The residue that marks this site is a serine at the start of a helix, right after an aspartate; in carrier proteins, the serine at this spot typically holds the phosphopantetheine arm. Greasy side chains lie on one side of it and a band of acids on the other, so a binder has to satisfy both. The target is a carrier domain-containing protein from a Bacteroidota bacterium.

Target sequence: MSDKLKIEEALFAYVKENTYKETDSLTADTMLFVEGIFDSMGFALLLDHLEEAFGVSPDDDDLVEENFESINAIVAFIEKKRLSDS

The serine is S40. Near it are the greasy residues F33, F43, A44, L47 and L63, and the acids D48, E51, D59, D60, D61 and E65. The binder is an antibody Fv, numbered sequentially along each chain. Its residues carry the prefix H: or L:, and residues without a prefix belong to the target.

Starting design: VH: QVQLVQSGAEVKKPGASVKVSCKASGYTFTKSKMSWVRQAPGQGIEWMGWIRPNNGDTNYAQKVQGRVTMTTDRSTSTAYMDLRSLRSDDTAVYYCARDARDENSGRRRYSPMGVWGQGTTVTVSS VL: DVVMTQSPLSLPVTLGQPASISCRSSQSDLTIVEQGLINWFQQRPGQSPRRLIYKLYFRDSGVPDRFSGSGSGTDFTLKISRVEAEDVGFYYCMQSLNGLYTFGGGTKVEIK

Folding the sequences together gives this model.
């Protein structure tokens, strides 16, 4: 199983457990902030989760909505940071 | 244990330049940005810019663009701020401050300006 | 260019009472991520500034739990639940946006 699929599965589980919004229609392309799945507190907690679960510590330049707006975006961001950290 | 120790006070005439140093210890110097700010007497904090020690990238505030150069010397873990064409309104306390982790939180993310130097007074008068 | 507007400029408080400091960003279209890039600094008389709050909500280690940050949109608040004598000094918000750090004008907290 690819690391990408493992990361994606973990993020689906995290998002489903960490929002008050209905998630039956959640996909990897769902716009997490636009659709209200996460607010600013949800984003702050997501950053903690990325460190805890994936060892990824975003720097200031990484903190743009494009990197975190969907599960697909977060997966791509995690993969990018892991390569630079290797 | 993390410390930023700045160079001593400077008195300058208008038109001169000043170079303030900031020696870092207690962390890996190349891991975080170093900012420079200043505070004129009785005034608030004004950010001047930052430098990334690992590659030399800089970003300067518009107000000082063209007059400031920020550099580092990785062999001595020292950051420098050089301000040219000094004016009387450049009189201020100048601080270095680095992005820093929240110590003892378990978080490894660097967040802005978590550790500060003691300040360097620069006086510009004729 | 972004401007961070703090209010009040001077905040006289009674010991043991709450205090609230407001900070507003001139950038009207902040994303959720950008709204979380607010920091708060304290400068006691005669001292260098120190960071109190980062990423809008998190207290630095060693900062008393009477300090808390909150906000959304363009409006951000630092609260002190019970002011103590050691809280006298200046407080600054700072927004990190597009590689630029922008400080508010500051709020002087003093005991009346």
């Amino acid at each position: 199983m690819s690391d990408k699929l493992k990361i994606e599965e973990a993020l689906f589980a995290y998002v489903k457990e960490n929002t008050y919004k209905e998630t039956d229609s959640l996909t990897a392309d769902t716009m997490l902030f636009v659709e209200g799945i996460f607010d600013s507190m949800g984003f702050a907690l997501l950053l903690d989760h990325l460190e805890e679960a994936f060892g990824v510590s975003p720097d200031d330049d990484d903190l743009v909505e494009e990197n975190f707006e969907s599960i697909n975006a977060i997966v791509a961001f995690i993969e990018k940071k892991r390569l630079s950290d290797s | 244990q993390v410390q930023l120790v700045q160079s001593g006070a400077e008195v300058k005439k208008p038109g001169a330049s000043v170079k303030v140093s900031c020696k870092a210890s207690g962390y890996t110097f190349t891991k975080s940005k170093m900012s420079w700010v200043r505070q004129a007497p009785g005034q608030g904090i004004e950010w001047m810019g930052w430098i990334r020690p690992n590659n030399g990238d800089t970003n300067y505030a518009q107000k000082v663009q063209g007059r400031v150069t920020m550099t580092t010397d990785r062999s001595t873990s020292t950051a420098y701020m050089d301000l040219r064409s000094l004016r009387s309104d450049d009189t201020a306390v100048y601080y270095c401050a680095r992005d820093a982790r929240d110590e003892n939180s378990g978080r490894r993310r660097y967040s802005p300006m978590g550790v500060w130097g003691q300040g360097t007074t620069v006086t510009v008068s004729s | 260019d972004v401007v961070m507007t703090q209010s009040p400029l001077s905040l006289p408080v009674t010991l043991g009472q709450p205090a609230s400091i407001s900070c507003r960003s001139s950038q009207s279209d902040l994303t959720i991520v950008e709204q979380g890039l607010i920091n708060w600094f304290q400068q006691r008389p005669g001292q260098s500034p120190r960071r109190l709050i980062y990423k809008l909500y998190f207290r630095d280690s060693g900062v008393p739990d009477r300090f808390s940050g909150s906000g959304s949109g363009t409006d951000f608040t630092l609260k002190i639940s019970r002011v103590e004598a050691e809280d006298v000094g200046f407080y600054y918000c700072m927004q990190s946006l597009n590689g630029l750090y922008t400080f508010g004008g500051g709020t002087k907290v003093e005991i009346k």

In the starting model, the heavy chain faces the acids. H:K33 and H:R52 form salt bridges with D60 and D61, while H:R107, H:R108 and H:R109 in CDR-H3 reach D48 and E51. The light chain covers the greasy side: L:V33 in CDR-L1 packs on F33, F43 and L63, and L:Y57 in CDR-L2 sits on S40 and M41. The structures and the verdicts below are all computed, by a model that predicts the complex and scores its interface; nothing here is measured, and whether any design really binds is unknown. Each trial alters the working design, which is the best so far.

Trial 1 makes two changes, H:Y110D in CDR-H3 and L:L56F in CDR-L2. H:Y110 only grazes D60, and L:L56 only grazes S40. Predicted affinity stays about level, so the working design is unchanged. H:D110 finds no steady partner. L:F56 does pack on S40, but L:Y57 loses its own contacts there and L:V33 loses a backbone hydrogen bond to E65, so gain and loss may roughly cancel.

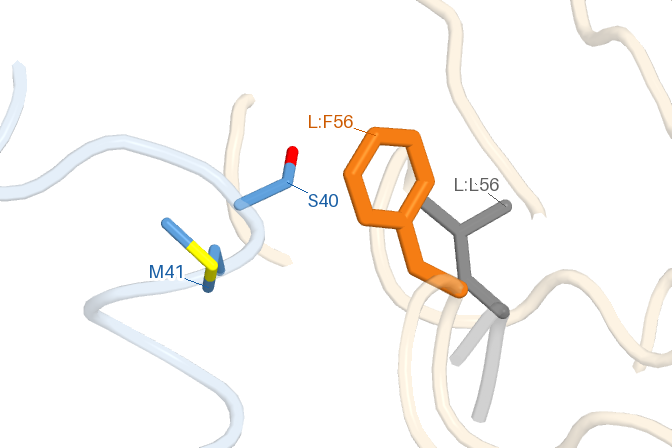
L:L56F beside S40 and M41, with the old side chain in gray, the new one in orange and the target's residues in blue. Only one of the repeated predictions is pictured each time, with dashes for its possible hydrogen bonds; the text follows the consensus of the predictions, so the two can differ.

Trial 2 is a single change, H:R107M in CDR-H3. The arginine packs on D48 and forms a salt bridge with it. The change is predicted to weaken binding and is dropped. The model cannot place H:M107 with confidence. Methionine has no charge to offer an aspartate, which is the likely reason.

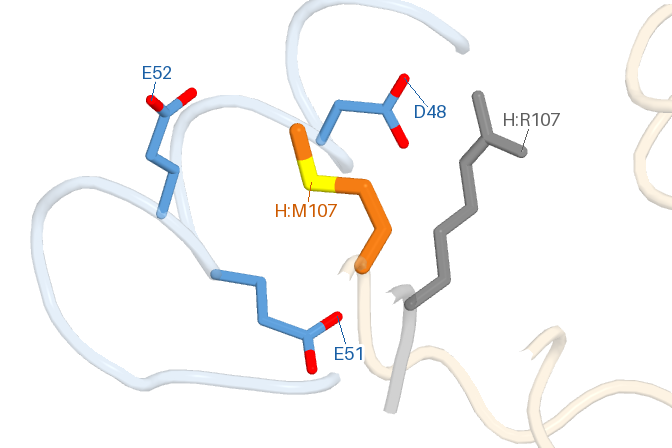
H:R107M near D48, E51 and E52.

Trial 3 pairs H:R109G in CDR-H3 with L:L56M in CDR-L2. H:R109 is busy: it packs on L47, S57 and P58, forms salt bridges with D48 and E51, and hydrogen-bonds to the backbone of L47, while its own backbone bonds to E51. L:L56 still only grazes S40. The pair is a better predicted binder, and both changes are carried forward. H:G109 merely brushes E51 and P58, and L:M56 does no more than L:L56 did. H:R101 gains a salt bridge with E51, but H:R107 loses its salt bridge with D48. On contacts alone the gain is unexplained, and the two changes cannot be separated.

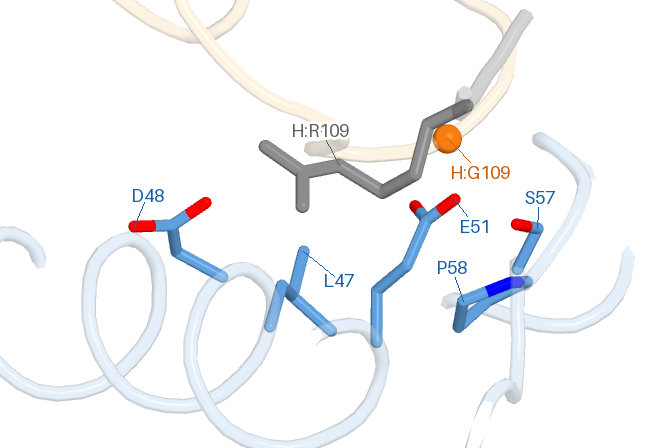
H:R109G near L47, D48, E51, S57 and P58.

Trial 4 combines H:R52F in CDR-H2 with L:I32L in CDR-L1. H:R52 now forms salt bridges with D59 and D61. L:I32 packs on F33, D39 and S40, and its backbone bonds to S40 and E65. Predicted binding is essentially unchanged, and the working design stays. H:F52 has no steady contact, while L:L32 keeps the packing but not the backbone bonds. H:Y110 gains packing on D59 and backbone bonds to D59 and D60, which may make up for the lost charge pairs.

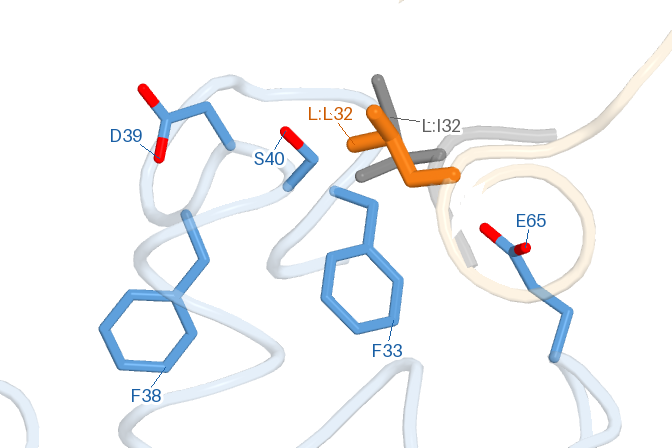
L:I32L near F33, F38, D39, S40 and E65.

Trial 5 changes two neighbors in CDR-L1, L:I32S and L:V33Y. L:I32 has the contacts just described; L:V33 packs on F33, F43, L63, V64 and E65. Together they make a poorer predicted binder, and neither is kept. L:S32 still touches F33 and S40, and L:Y33 reaches F68 but gives up L63 and V64. L:T31 also lets go of E65. A small polar serine is probably a weak match for greasy F33, though the tyrosine may share the blame.

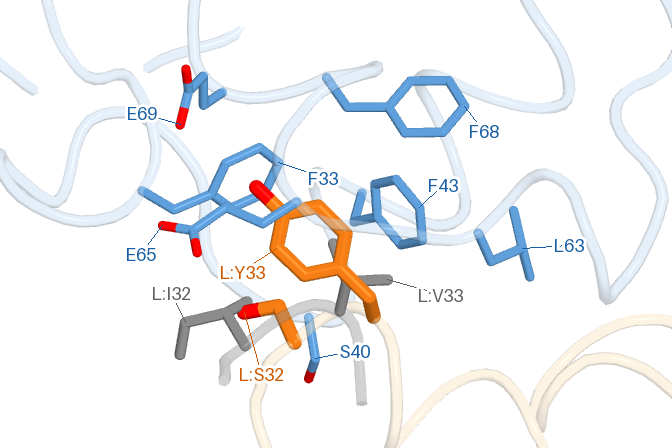
L:I32S and L:V33Y near F33, S40, F43, L63, E65, F68 and E69.

Trial 6 tries H:P112V in CDR-H3 with L:Y101H in CDR-L3. H:P112 packs on D60, and L:Y101 grazes the same residue. Predicted binding is weaker, so both are set aside. H:V112 and L:H101 each make only slight contact with D60, and L:S96 loses its hydrogen bond to it. These are small differences, and they do not clearly account for the drop.

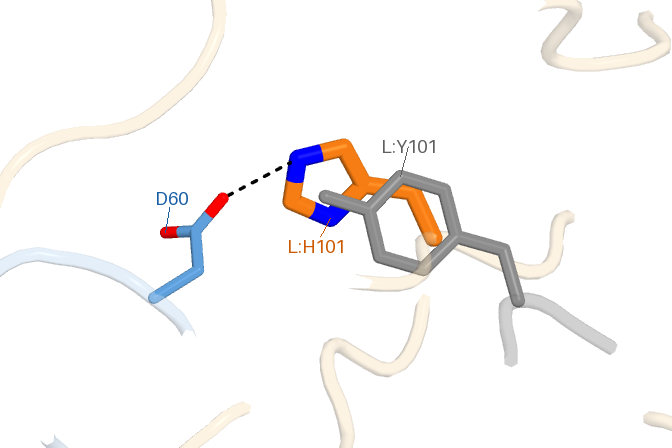
L:Y101H beside D60.

Trial 7 takes H:G109P in CDR-H3 and L:L37D in CDR-L1. H:G109 brushes E51 and P58, while L:L37 packs on L63. The pair is predicted to weaken binding, and the working design stands. H:P109 touches only L47 and P58, lightly. L:D37 gives up the greasy contact and puts a negative charge close to D60, a likely source of repulsion, even though L:K55 gains a salt bridge with that same aspartate.

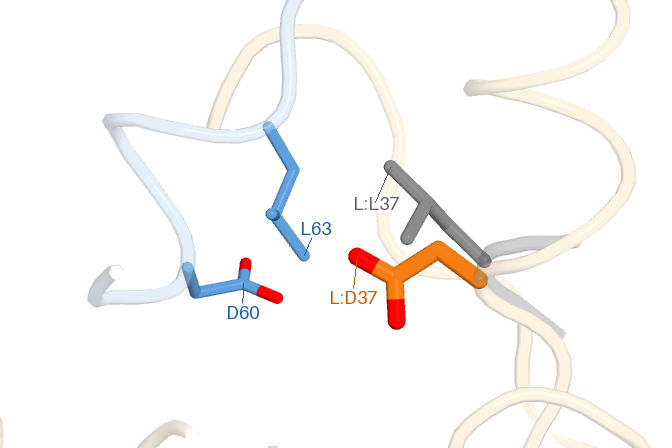
L:L37D near D60 and L63.

Trial 8 joins H:G106A in CDR-H3 to L:Y57L in CDR-L2. H:G106 has no steady contact; L:Y57 packs on S40 and M41. Predicted affinity barely moves, and neither change is adopted. H:A106 just grazes E51. L:L57 packs on M41, A44 and L45, a natural greasy match, but H:R52 loses D59 and H:R101 loses E51, which may offset it.

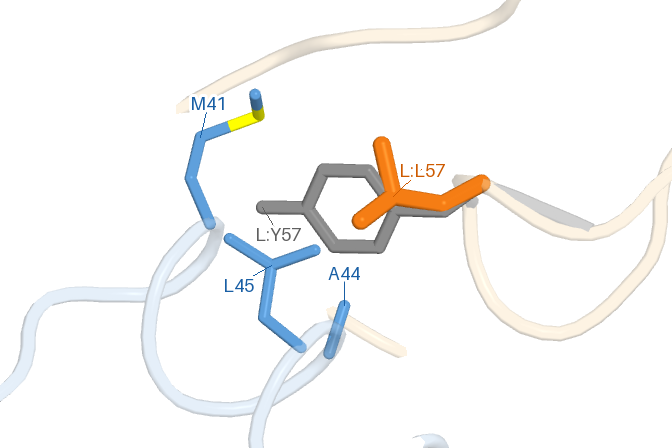
L:Y57L near M41, A44 and L45, with the old binder laid onto the new pose.

Trial 9 is one change, L:S96T in CDR-L3. The serine hydrogen-bonds to D60. The result is a predicted tie, and the serine stays. L:T96 has no steady contact, and H:R52 and L:T31 lose polar contacts with D59 and E65. On this evidence, the bond from L:S96 seems to count for little.

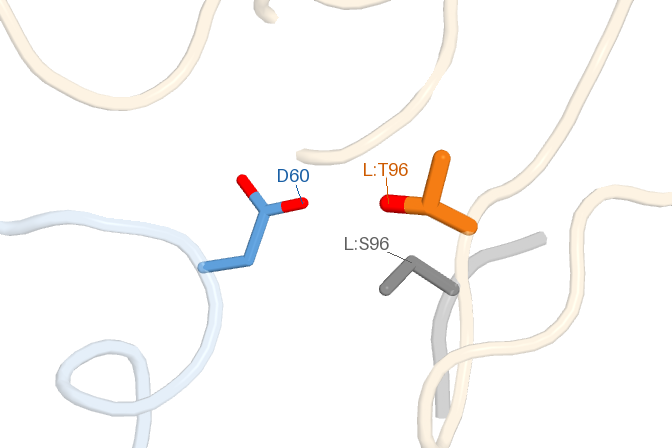
L:S96T beside D60.

Trial 10 pairs H:R107N in CDR-H3 with L:Y101K in CDR-L3. In the current model H:R107 only skims D48 and E51, and L:Y101 only skims D60. Predicted binding holds about steady, with nothing carried forward. H:N107 skims E51 alone, while L:K101 forms a salt bridge with D60. That opposite-charge pair may balance what the loss of the arginine costs.

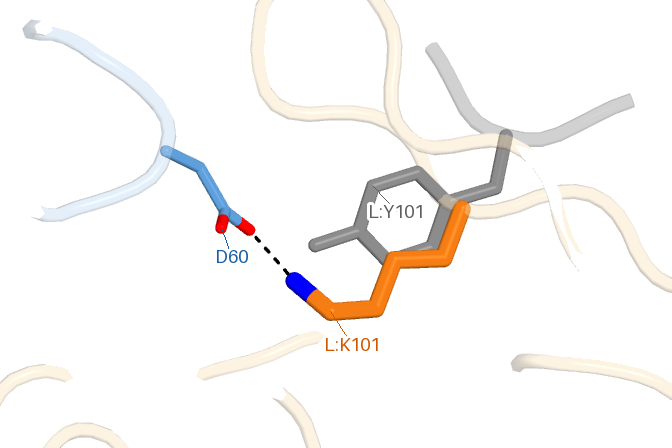
L:Y101K beside D60.

Trial 11 shortens one side chain and lengthens another: H:P112A in CDR-H3 and L:V33I in CDR-L1. H:P112 packs on D60, and L:V33 packs on F33, F43, L63, V64 and E65. Predicted affinity rises, and both changes join the working design. H:A112 now only grazes D60. L:I33 keeps most of its packing and adds F68, while L:K55 gains a salt bridge with D60. The larger, still greasy isoleucine plausibly helps, but the pair cannot be split.

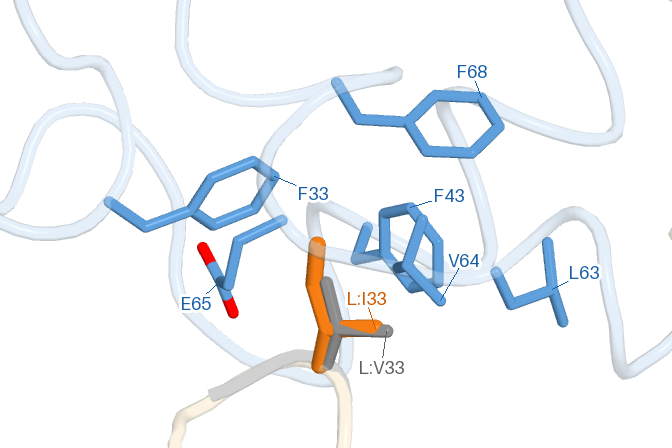
L:V33I near F33, F43, L63, V64, E65 and F68.

Trial 12 is a single change, L:G36F in CDR-L1. The glycine has no side chain and no steady contact with the target. This one is predicted to strengthen binding by a large margin, and it is carried forward. L:F36 packs on S40, F43, A44 and L47. H:R107 regains its salt bridge with D48, and H:R108 forms one with E51, although H:R52 and H:R101 lose theirs with D59 and E51. The likeliest reason is a big aromatic ring covering greasy surface that the glycine left bare.

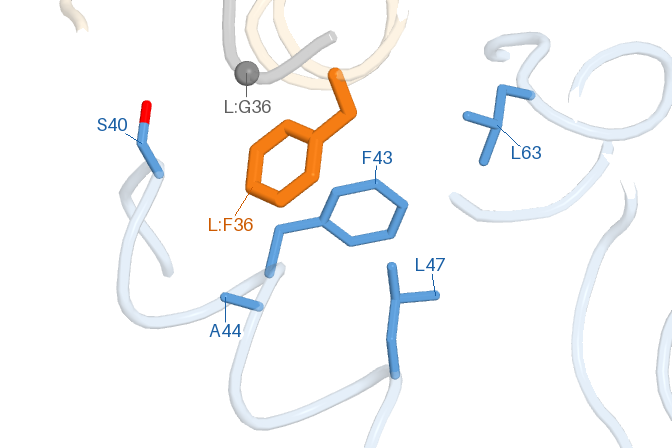
L:G36F near S40, F43, A44, L47 and L63.

Trial 13 brings H:Y110K in CDR-H3 and L:I32V in CDR-L1. H:Y110 packs on D59 and makes backbone bonds to D59 and D60; L:I32 packs on F33 and D39. Predicted binding comes out about equal, so the working design remains. H:K110 keeps those contacts and adds a salt bridge with D59, and L:V32 holds F33 and S40. Meanwhile H:R107 loses its salt bridge with D48 and H:R108 swaps E51 for D48, so charge pairs may simply be trading places.

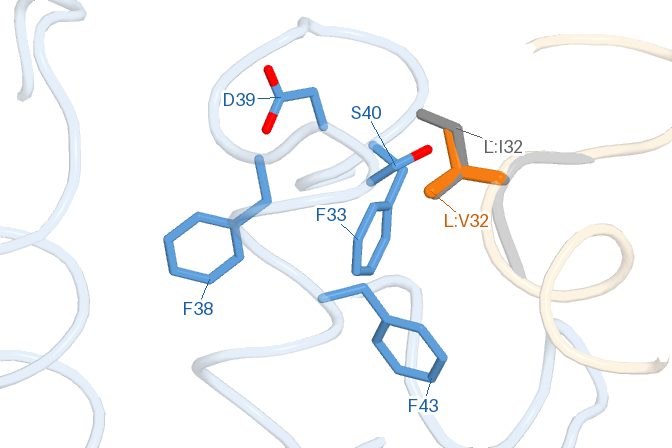
L:I32V near F33, F38, D39, S40 and F43.

Trial 14 tests H:G109I in CDR-H3 with L:L37N in CDR-L1. H:G109 brushes S57, P58 and D59; L:L37 packs on D60 and L63. Predicted binding is far weaker, and both are rejected. H:I109 packs on L47 and L:N37 still on L63, but H:Y110 loses its backbone bonds to D59 and D60, and H:R108 loses its bond to the backbone of G55. The bulkier side chain at 109 may be disturbing the loop around it.

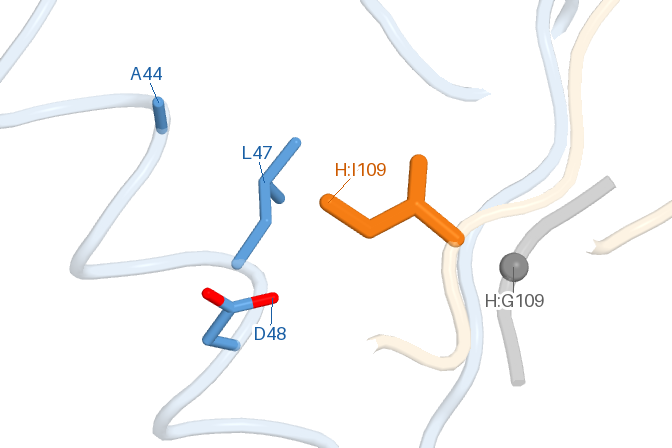
H:G109I near A44, L47 and D48, with the old binder laid onto the new pose.

Trial 15 sets H:R107H in CDR-H3 beside L:F36W in CDR-L1. H:R107 forms a salt bridge with D48, and L:F36 packs on S40, F43, A44 and L47. The outcome is a poorer predicted binder, so the arginine and phenylalanine stay. L:W36 keeps its greasy contacts and hydrogen-bonds to S40, but H:H107 only grazes D48. Histidine is mostly uncharged at neutral pH, so a lost charge pair is a plausible cause.

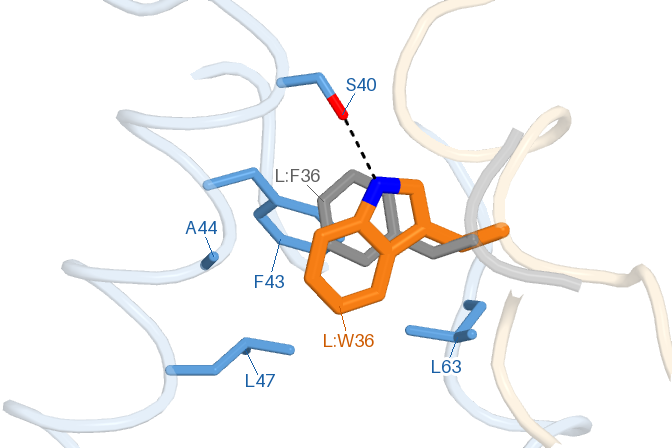
L:F36W near S40, F43, A44, L47 and L63.

Trial 16 combines H:Y110L in CDR-H3 with L:I32F in CDR-L1. H:Y110 packs on D59 with backbone bonds to D59 and D60, and L:I32 packs on F33 and D39. The change is predicted to weaken binding and is not kept. Yet H:L110 retains every one of those contacts and L:F32 adds S40; only L:K55 loses its packing on P58. The contacts do not explain the result.

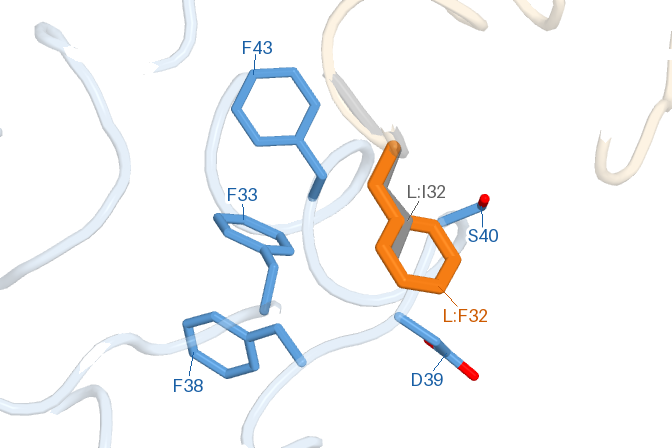
L:I32F near F33, F38, D39, S40 and F43.

The overall best is therefore the design from trial 12, carrying H:R109G, H:P112A, L:V33I, L:G36F and L:M56 in place of leucine. Its predicted binding is far stronger than that of the start.

Final design: VH: QVQLVQSGAEVKKPGASVKVSCKASGYTFTKSKMSWVRQAPGQGIEWMGWIRPNNGDTNYAQKVQGRVTMTTDRSTSTAYMDLRSLRSDDTAVYYCARDARDENSGRRGYSAMGVWGQGTTVTVSS VL: DVVMTQSPLSLPVTLGQPASISCRSSQSDLTIIEQFLINWFQQRPGQSPRRLIYKMYFRDSGVPDRFSGSGSGTDFTLKISRVEAEDVGFYYCMQSLNGLYTFGGGTKVEIK

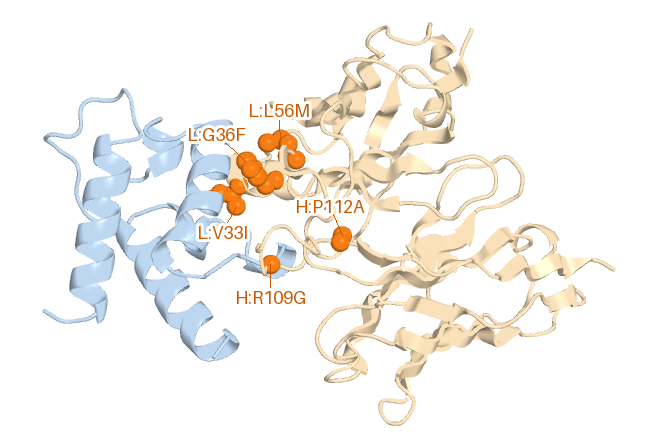
The whole final complex, with the target in pale blue, the binder in pale orange and the side chains that differ from the start as orange spheres.

What does this target want from a binder? Above all, the predictions favor a large aromatic side chain at L:36, over S40, F43, A44 and L47. Phenylalanine there is the clearest gain, since it was tested alone; tryptophan did worse, but alongside a change at H:107.

Around it, they favor greasy side chains of moderate size. At L:33, isoleucine looks good against F33, F43, L63 and F68, and tyrosine looks poor, though both came with partners. At L:32, leucine and valine are tolerated, while serine and phenylalanine appear in weaker pairs. Leucine at L:37 is worth keeping, as both polar replacements sat in losing pairs.

Facing the acids, positive charge suits H:107, which can pair with D48. Methionine alone costs predicted affinity there, and histidine sits in a losing pair, though asparagine was tolerated alongside L:Y101K. Not every polar contact matters equally: losing the charge at H:52 or the hydrogen bond from L:S96 made little predicted difference.

Finally, the predictions favor small residues in two places on CDR-H3: glycine at H:109, where proline and isoleucine both came in weaker pairs, and alanine at H:112, where valine did. What to avoid is bulk at those two positions, and negative charge beside D60.